Side-chain replacements in a nanobody against a hemerythrin family protein

The target was a hemerythrin family protein from a Rhodocyclaceae bacterium: MPLIEWNASMATGHMEIDAQHTVLVAILNRLHDSIQAGEGEATTALVLKELIEYTRYHFRSEEALMVHIPSEVAQAHKNNHARLIQQVREFEAQCERGEIHPSELLDFLKDWLLLHITGTDKQLASALNKERQPA

The starting nanobody, numbered sequentially along its chain: EVQLVESGGGLVQAGGSLRLSCAASGFILEIFSTYWYRQAPGKEREWVAAISSSGSTLYADSVKGRFTISRDNSKNTVYLQMNSLKPEDTAVYYCNVFALDEDGGAGDYWGQGTQVTVSS

The two are predicted to dock like this:
Amino acid sequence: MPLIEWNASMATGHMEIDAQHTVLVAILNRLHDSIQAGEGEATTALVLKELIEYTRYHFRSEEALMVHIPSEVAQAHKNNHARLIQQVREFEAQCERGEIHPSELLDFLKDWLLLHITGTDKQLASALNKERQPA
Amino acid sequence: EVQLVESGGGLVQAGGSLRLSCAASGFILEIFSTYWYRQAPGKEREWVAAISSSGSTLYADSVKGRFTISRDNSKNTVYLQMNSLKPEDTAVYYCNVFALDEDGGAGDYWGQGTQVTVSS
């Protein structure tokens, strides 16, 4: 069973954001599968690194789209991105030192990324769609 | 309406203990991650501890082994048990939840904070 099952209610209506969200969910599920299968610390660490790197890429893609929305909304979104990245760096370091298990980090990433996919990025997609519509 | 109210702060001597509470209304804490932050005078607000929806816990290096975060779902309250307190722990402690509001918008919710002062 996947940790997160993609469904239509998760779609933001923005094609590129939605495509990247499906990739994020796939990598998150792959991390879950690696842990459940007991694939070993080195393999699980590589999948975790892939998830974190793709998350950074996804955030950069979203920030590039924000040139068309009000600066206060854009800045709030960027601040939320920066806060997650800072926290994930600390969590990853603890995991590399063997102080926490990757499954504990997965729980936080799931909570946070799912909220971003279903809430924050829907707000962004909605703002982008309003920018394109004539008065 | 979402509200977070911290309590349990105060003055304590080094080596002592305090238990902070973060009571929530307007949403169920169990379905989100909850965070404790602190801010000392003249410093940036820093993360202290977190508890996930599934109950996993994480701690900043500076407090690991001394602080314990927990959640009581029946009281919709998150706690921070602080042991072996040091003067460096003196700060205003904030409860934080990043949650989805009823309109589908994500938002940061913060309490007003509770002061912890550790005397040497």
């Amino acid at each position: 069973m996947p940790l997160i099952e993609w469904n239509a209610s998760m779609a933001t209506g923005h094609m590129e954001i939605d495509a990247q969200h499906t990739v994020l969910v796939a990598i998150l599920n792959r991390l879950h599968d690696s842990i459940q299968a007991g694939e070993g610390e080195a393999t699980t660490a590589l999948v975790l690194k892939e998830l974190i790197e793709y998350t950074r890429y996804h955030f950069r893609s979203e920030e590039a789209l924000m040139v068309h929305i009000p600066s206060e909304v854009a800045q709030a979104h960027k601040n939320n991105h920066a806060r997650l990245i800072q926290q994930v760096r600390e969590f990853e370091a603890q995991c590399e030192r063997g102080e926490i298990h990757p499954s504990e980090l997965l729980d936080f990433l799931k909570d946070w990324l799912l909220l971003h996919i279903t809430g924050t990025d829907k707000q962004l997609a909605s703002a982008l769609n309003k920018e394109r519509q004539p008065a | 309406e979402v509200q977070l109210v911290e309590s349990g702060g105060g003055l304590v001597q080094a080596g002592g203990s305090l238990r902070l509470s973060c009571a929530a209304s307007g949403f169920i804490l169990e379905i989100f991650s909850t965070y404790w932050y602190r801010q000392a005078p003249g410093k940036e607000r820093e993360w202290v501890a977190a508890i996930s929806s599934s109950g996993s816990t994480l701690y900043a290096d500076s407090v690991k082994g001394r602080f314990t975060i927990s959640r009581d779902n029946s009281k919709n309250t998150v706690y921070l048990q602080m042991n072996s307190l040091k003067p460096e722990d003196t700060a205003v402690y904030y409860c934080n939840v990043f949650a989805l509001d009823e309109d589908g918008g994500a938002g940061d919710y913060w309490g007003q904070g509770t002061q912890v002062t550790v005397s040497s």

All structures and effects on binding described here are computed estimates, and none was tested experimentally.

1. N96W+D108L, in the binder's CDR3, was predicted to strongly disfavor binding. In the starting design, the binder's Asp108 formed a salt bridge with the target's Arg83, which Asn96 only grazed. Leucine cannot pair with that charge, and tryptophan adds considerable bulk beside it. Either could have hurt, but the variant could not be placed reliably on the target, so its contacts were unknown. The starting design remained the running best.

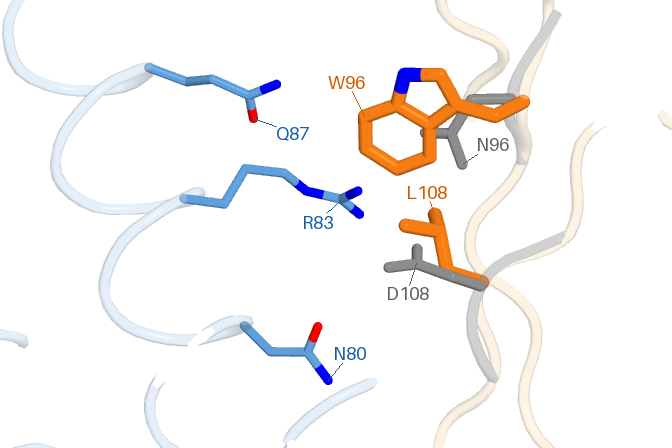
N96W+D108L laid onto the earlier design's pose near the target's Asn80, Arg83 and Gln87, with old side chains gray, new ones orange and target residues blue. Each close-up shows one of several predicted models, with close polar atoms joined by dashes; the text counts only contacts that most of the models share.

2. Relative to the running best, A50W+S54Y+Y59Q made the predicted interaction much weaker. In CDR2, Ala50 had rested against the target's Phe108, Ser54 had hydrogen-bonded to its Asp107, and the backbone of Tyr59 had bonded to its Gln94. No dependable model of the new complex emerged. Putting large rings in place of two small contact residues may have crowded the interface, and the set was dropped.

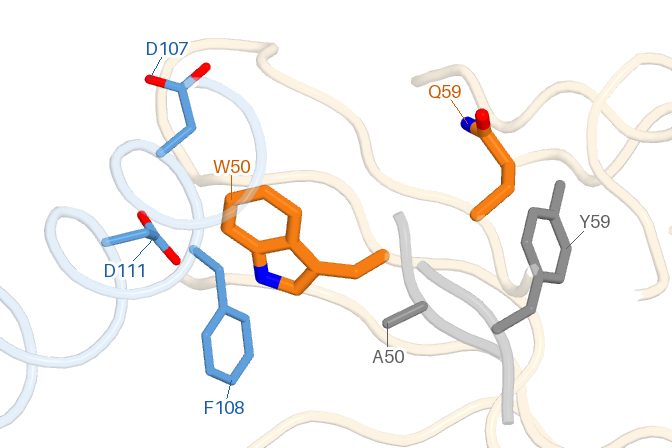
A50W and Y59Q, shown with the target's Asp107, Phe108 and Asp111.

3. Carrying S33K+L58Y+A99V, the binder formed a modeled interaction far weaker than that of the running best. Ser33 in CDR1 had touched the target's Phe108 and hydrogen-bonded to its Asp111. Leu58 in CDR2 had sat against a hydrophobic target patch of Phe91, Ile100 and Phe108, while Ala99 in CDR3 only brushed the target's Leu115. All three replacements added bulk, perhaps more than would fit, but the binding position was too uncertain to tell. None was kept.

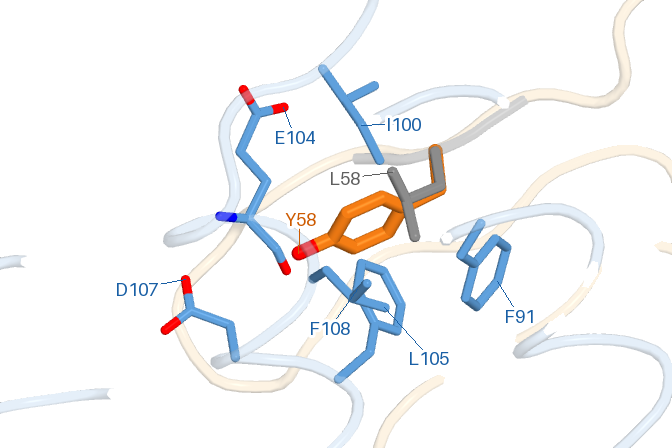
L58Y laid onto the earlier design's pose, near the target's Phe91, Ile100 and Phe108.

4. F32L+G105N, in CDR1 and CDR3, was predicted to favor binding. Gly105 had hardly reached the target's Gln123, whereas asparagine supplied a side chain that packed against it. Leu32 stayed peripheral, adding a faint touch on the target's Leu115 to the one Phe32 had made on Asp111. The binder's Tyr35 also gained contact with the target's Phe108. The extra packing may explain the gain, though neither replacement could be credited alone. This became the running best.

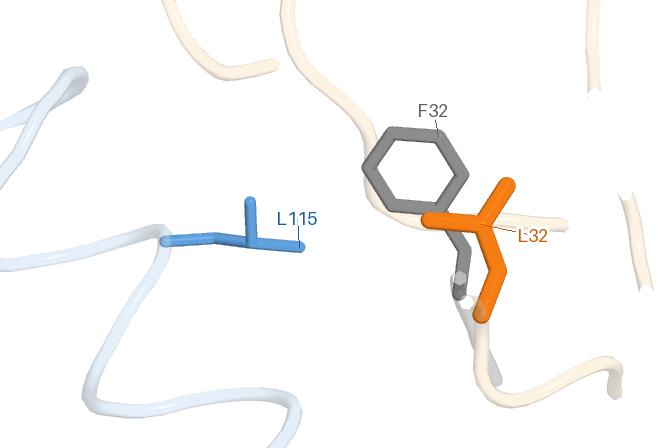
F32L beside the target's Leu115.

5. Relative to the running best, L58M+D108Y greatly weakened the computed interaction, and it was discarded. Methionine put a more flexible chain where Leu58 had met the hydrophobic patch, and tyrosine removed the charge that had paired with the target's Arg83. The model gave no trustworthy arrangement of the two proteins. Loss of the binder's Asp108 was a feature shared with trial 1, which made that salt bridge a reasonable suspect.

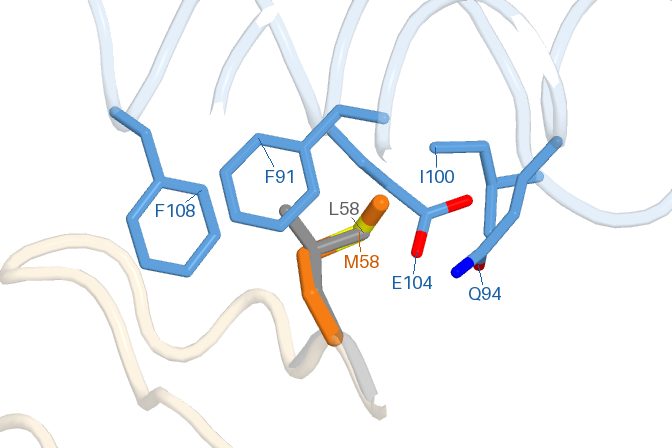
L58M laid onto the earlier design's pose, with the target's Phe91, Ile100 and Phe108.

6. With L32F+F98R+L100R, the binder's predicted interaction fell far below that of the running best. In CDR3, Phe98 had packed against the target's Asn80, Trp112 and Leu115. Arg98 kept Leu115 and hydrogen-bonded to Thr120, but brought a positive charge close to the target's Arg83. The binder's residue 100 traded packing on Leu115 for hydrogen bonds to Thr118, and Phe32 lost the faint Leu115 contact. Elsewhere, the binder's Trp110 gained packing on Arg83 and its Ser56 lost packing on Asp107. Repulsion and reduced hydrophobic contact probably outweighed the new bonds, and the variant was set aside.

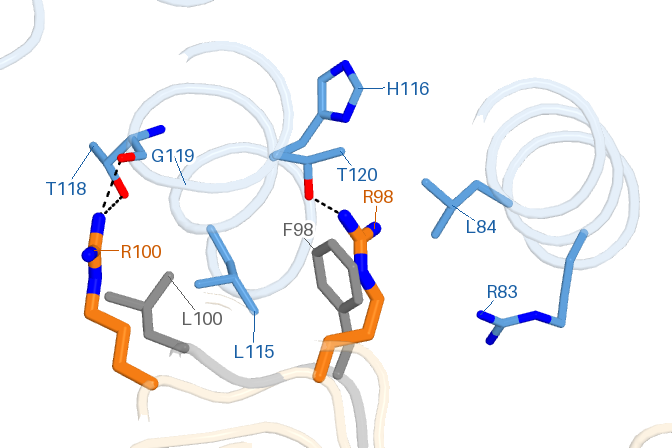
F98R and L100R among the target's Arg83, Leu115, Thr118 and Thr120.

7. L32F+F98Q, in CDR1 and CDR3, favored binding in the prediction and became the running best. The restored Phe32 only skimmed the target's Asp111. Gln98 held on to the target's Leu115 but gave up the ring's packing on Asn80 and Trp112, so these contacts did not explain the gain. A neutral amide may suit this partly polar spot, and later models did show Gln98 hydrogen-bonding to Asn80. Since trial 6 also contained L32F, its poor result pointed to one or both arginines.

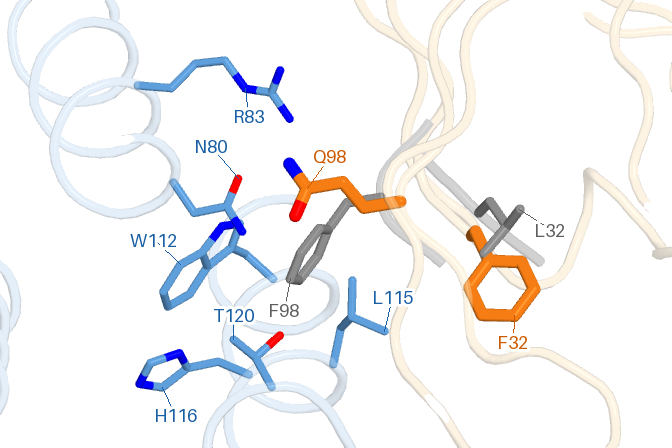
F98Q and L32F, with the target's Asn80, Arg83, Trp112 and Leu115.

8. Relative to the running best, F32N+S52A left the predicted interaction about the same. Asn32 brushed the target's Asp111 as phenylalanine had. In CDR2, Ala52 retained the serine's packing on the target's Asp107 and Phe108, and the binder's Ser54 added packing on Asp107. This suggested that neither the ring at 32 nor the hydroxyl at 52 was essential. The running best was unchanged.

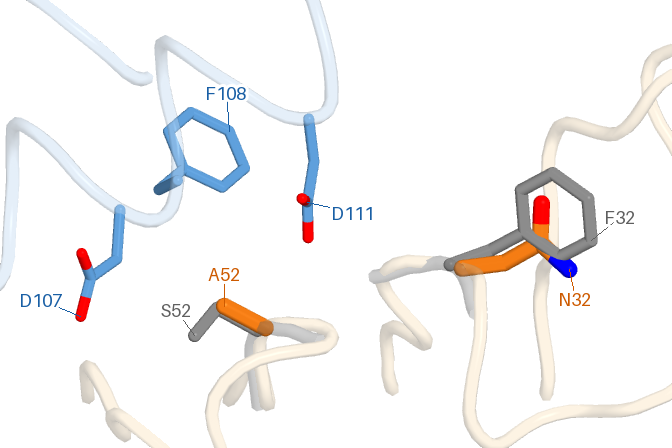
S52A and F32N near the target's Asp107, Phe108 and Asp111.

9. Carrying I28T+L58I+N105R, the binder formed a stronger modeled interaction than the running best, and all three replacements were carried forward. Residue 28 in CDR1 had no steady target contact before or after. Ile58 met the same target residues as leucine: Phe91, Ile100 and Phe108. Asn105 had by then lost its steady contact with the target's Gln123, and Arg105 reached it only lightly. Isoleucine's branching may have fitted the patch better, but the contacts changed too little to identify a cause.

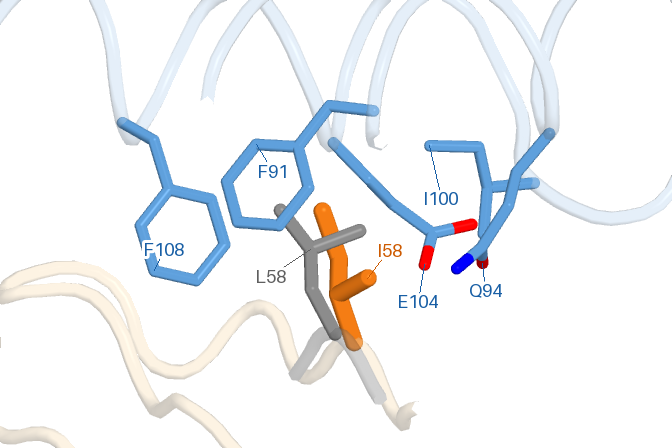
L58I with the target's Phe91, Ile100 and Phe108.

10. S54R+T57R, in CDR2, was predicted to have a roughly neutral influence on binding. Arg54 replaced the serine's hydrogen bond to the target's Asp107 with packing and a salt bridge. Arg57, like threonine, only grazed the target's Glu104. Positive charge suits these acidic neighbors in principle, but the costs of immobilizing a long side chain and stripping away water may have canceled the benefit. The pair was not adopted.

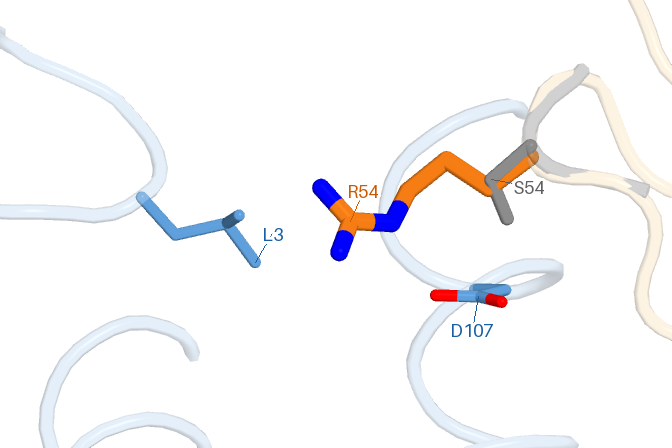
S54R with the target's Leu3 and Asp107.

11. Relative to the running best, F32I+S52T+I58V made the computed interaction much weaker. The shorter Val58 kept the target's Phe91 but lost Ile100 and Phe108. Thr52 preserved the serine's contacts, while Ile32 lost a faint touch on the target's Leu115. The binder's Ser33 and Ala50 also came off Phe108, although its Tyr35 moved onto that ring and its Asn96 bonded to the target's Arg83. Looser packing around Phe108 seemed the likeliest problem, whether from valine's shortness or threonine's extra methyl group. The set was rejected.

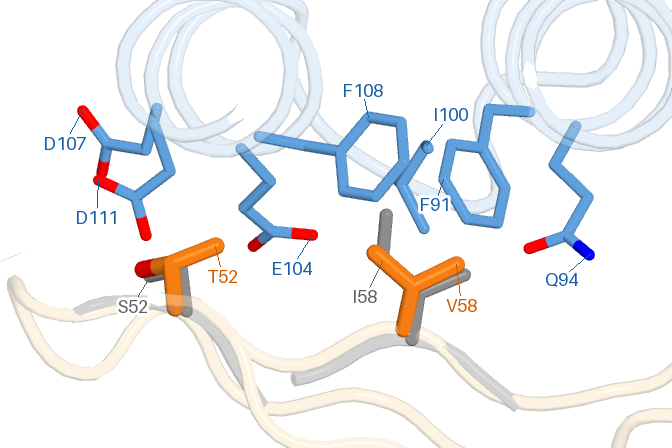
I58V and S52T near the target's Phe91, Ile100, Asp107 and Phe108.

12. With S53M+Y59N in CDR2, the binder's predicted interaction was weaker than that of the running best, which stayed in place. Ser53 had hydrogen-bonded to the target's Asp111 through both its backbone and its hydroxyl, and methionine kept only the backbone bond. Asn59 retained the backbone bond to the target's Gln94. The missing hydroxyl was the visible loss, though removing the tyrosine ring could also have contributed.

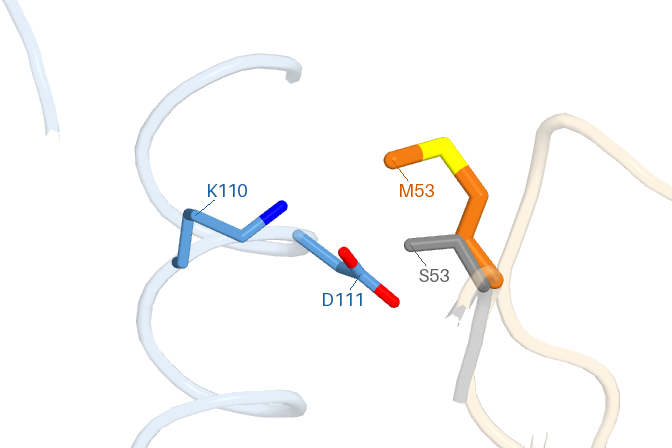
S53M beside the target's Lys110 and Asp111.

13. Q98R+D108S, in CDR3, strongly disfavored binding in the model and was dropped. Gln98 had hydrogen-bonded to the target's Asn80 and packed on Leu115, whereas Arg98 made only glancing contact with Gln87, Trp112 and Leu115. Ser108 made no steady contact, so the salt bridge to the target's Arg83 disappeared. The whole binder shifted, its Ser56 leaving the target's Asp107 and its Ala106 losing a backbone bond to Gln123. Adding a positive charge while removing a negative one probably suited the area around Arg83 poorly.

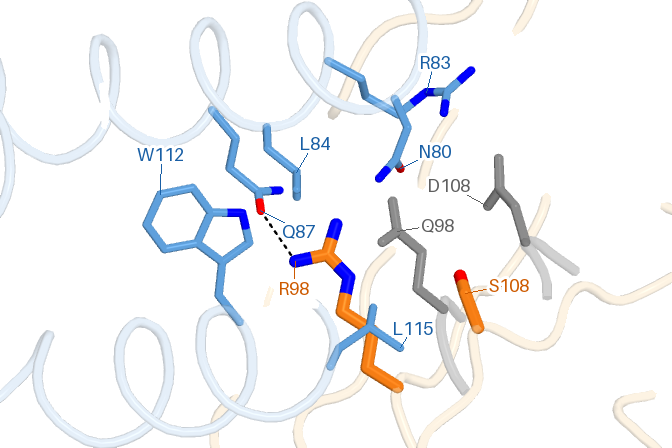
Q98R and D108S with the target's Asn80, Arg83, Gln87, Trp112 and Leu115.

14. Relative to the running best, I51T+S56K+I58W sharply weakened the predicted interaction. Lys56 still touched the target's Asp107 but lost the serine's hydrogen bond to it and the packing on Glu104, without forming a salt bridge. Thr51 lost a slight contact with the target's Phe108. Trp58 reached the whole hydrophobic patch, though its bulk may have fitted badly. A new bond from the binder's Asn96 to the target's Arg83, and relief of the like-charge approach between the binder's Lys64 and the target's Arg97, did not compensate. Nothing was kept.

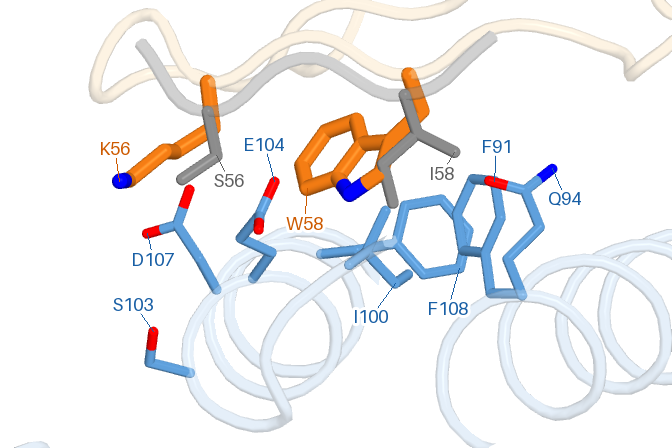
I58W and S56K near the target's Phe91, Ile100, Glu104, Asp107 and Phe108.

15. Carrying F32Y+I58V+N96Y, the binder was predicted to interact far more weakly than the running best. Light touches became firmer packing, for Tyr32 on the target's Leu115, Tyr96 on its Arg83 and the unchanged Arg105 on its Gln123. Unlike in trial 11, Val58 kept the whole hydrophobic patch. However, the binder's framework Trp47 lost the target's Glu90, and its Ala106 lost the backbone bond to Gln123. The tyrosines may have disturbed the fit, but the contacts only partly explained so large a drop. The variant was discarded.

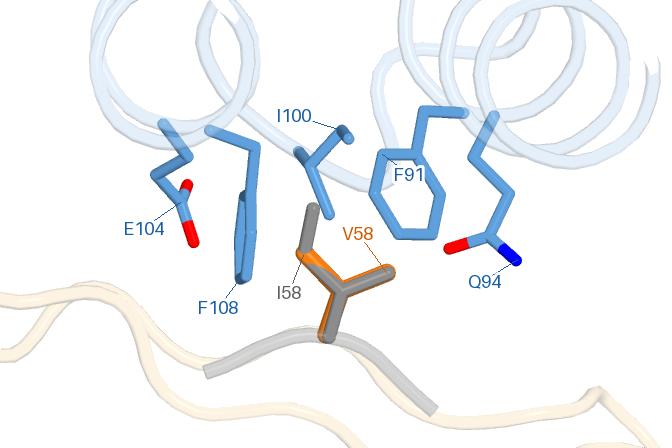
I58V with the target's Phe91, Ile100 and Phe108.

16. I51W+Y59L+L100V, in CDR2 and CDR3, was predicted to disfavor binding and was not retained. Trp51 only brushed the target's Phe108, as isoleucine had, and Leu59 kept the backbone bond to the target's Gln94. The binder's Leu100 had packed against the target's Leu115, which the shorter valine scarcely reached. That lost hydrophobic contact was a plausible cause, although the other replacements could have affected the shape of CDR2.

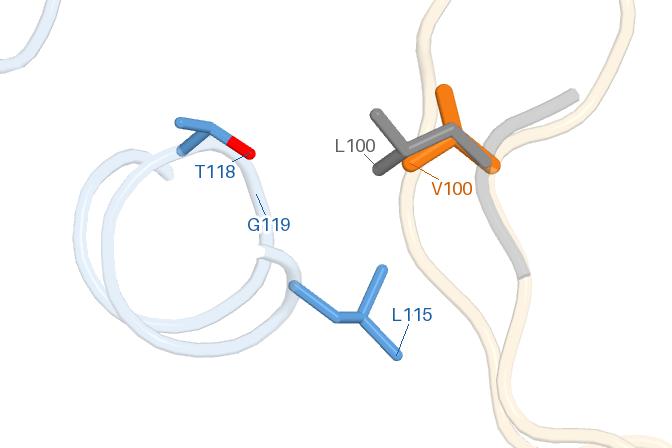
L100V near the target's Leu115, Thr118 and Gly119.

The best design overall came from trial 9 and differed from the start by I28T+L58I+F98Q+G105R. Its interface was modeled with confidence, and its predicted binding was far better than that of the starting nanobody.

Its sequence was: EVQLVESGGGLVQAGGSLRLSCAASGFTLEIFSTYWYRQAPGKEREWVAAISSSGSTIYADSVKGRFTISRDNSKNTVYLQMNSLKPEDTAVYYCNVQALDEDGRAGDYWGQGTQVTVSS

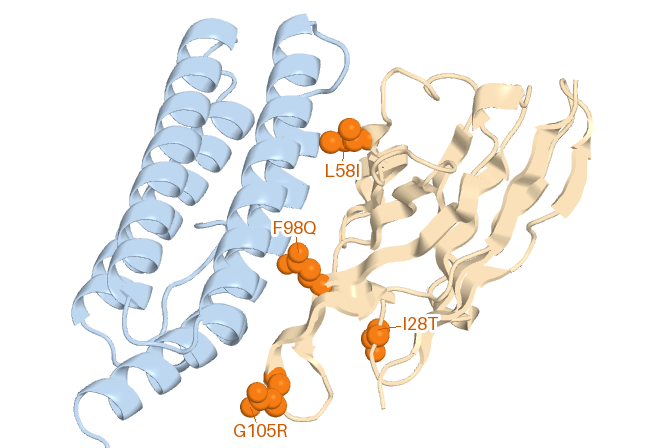
The final complex, with the target pale blue, the binder pale orange and side chains that differ from the start as orange spheres.

For this target, the predictions favored a medium-sized, branched hydrophobic residue at binder position 58, with isoleucine against the target's Phe91, Ile100 and Phe108 in the best design. They also favored small residues around Phe108 and the acidic Asp107 and Asp111. On the binder, that meant Ala50, serine or alanine at 52, and serines at 33, 53 and 56 to supply hydrogen bonds. Position 54 tolerated serine or arginine. Alongside these, the binder's Tyr35 and Trp47 covered the target's Gln87, its Tyr59 backbone bonded to Gln94, and its Asp61 and Lys64 paired with Arg97 and Glu99.

In the binder's CDR3, the predictions favored Asp108 opposite the target's Arg83, neutral Gln98 by Asn80, Leu100 against Leu115, and an intact backbone bond from Ala106 to Gln123. The features to avoid were loss of Asp108, arginine at 98, aromatic rings at 96, bulky residues in place of Ser33, Ala50, Ser53 or Ser56, and valine, methionine or a ring at 58. Every trial combined replacements, so these preferences are inferences from patterns across the models.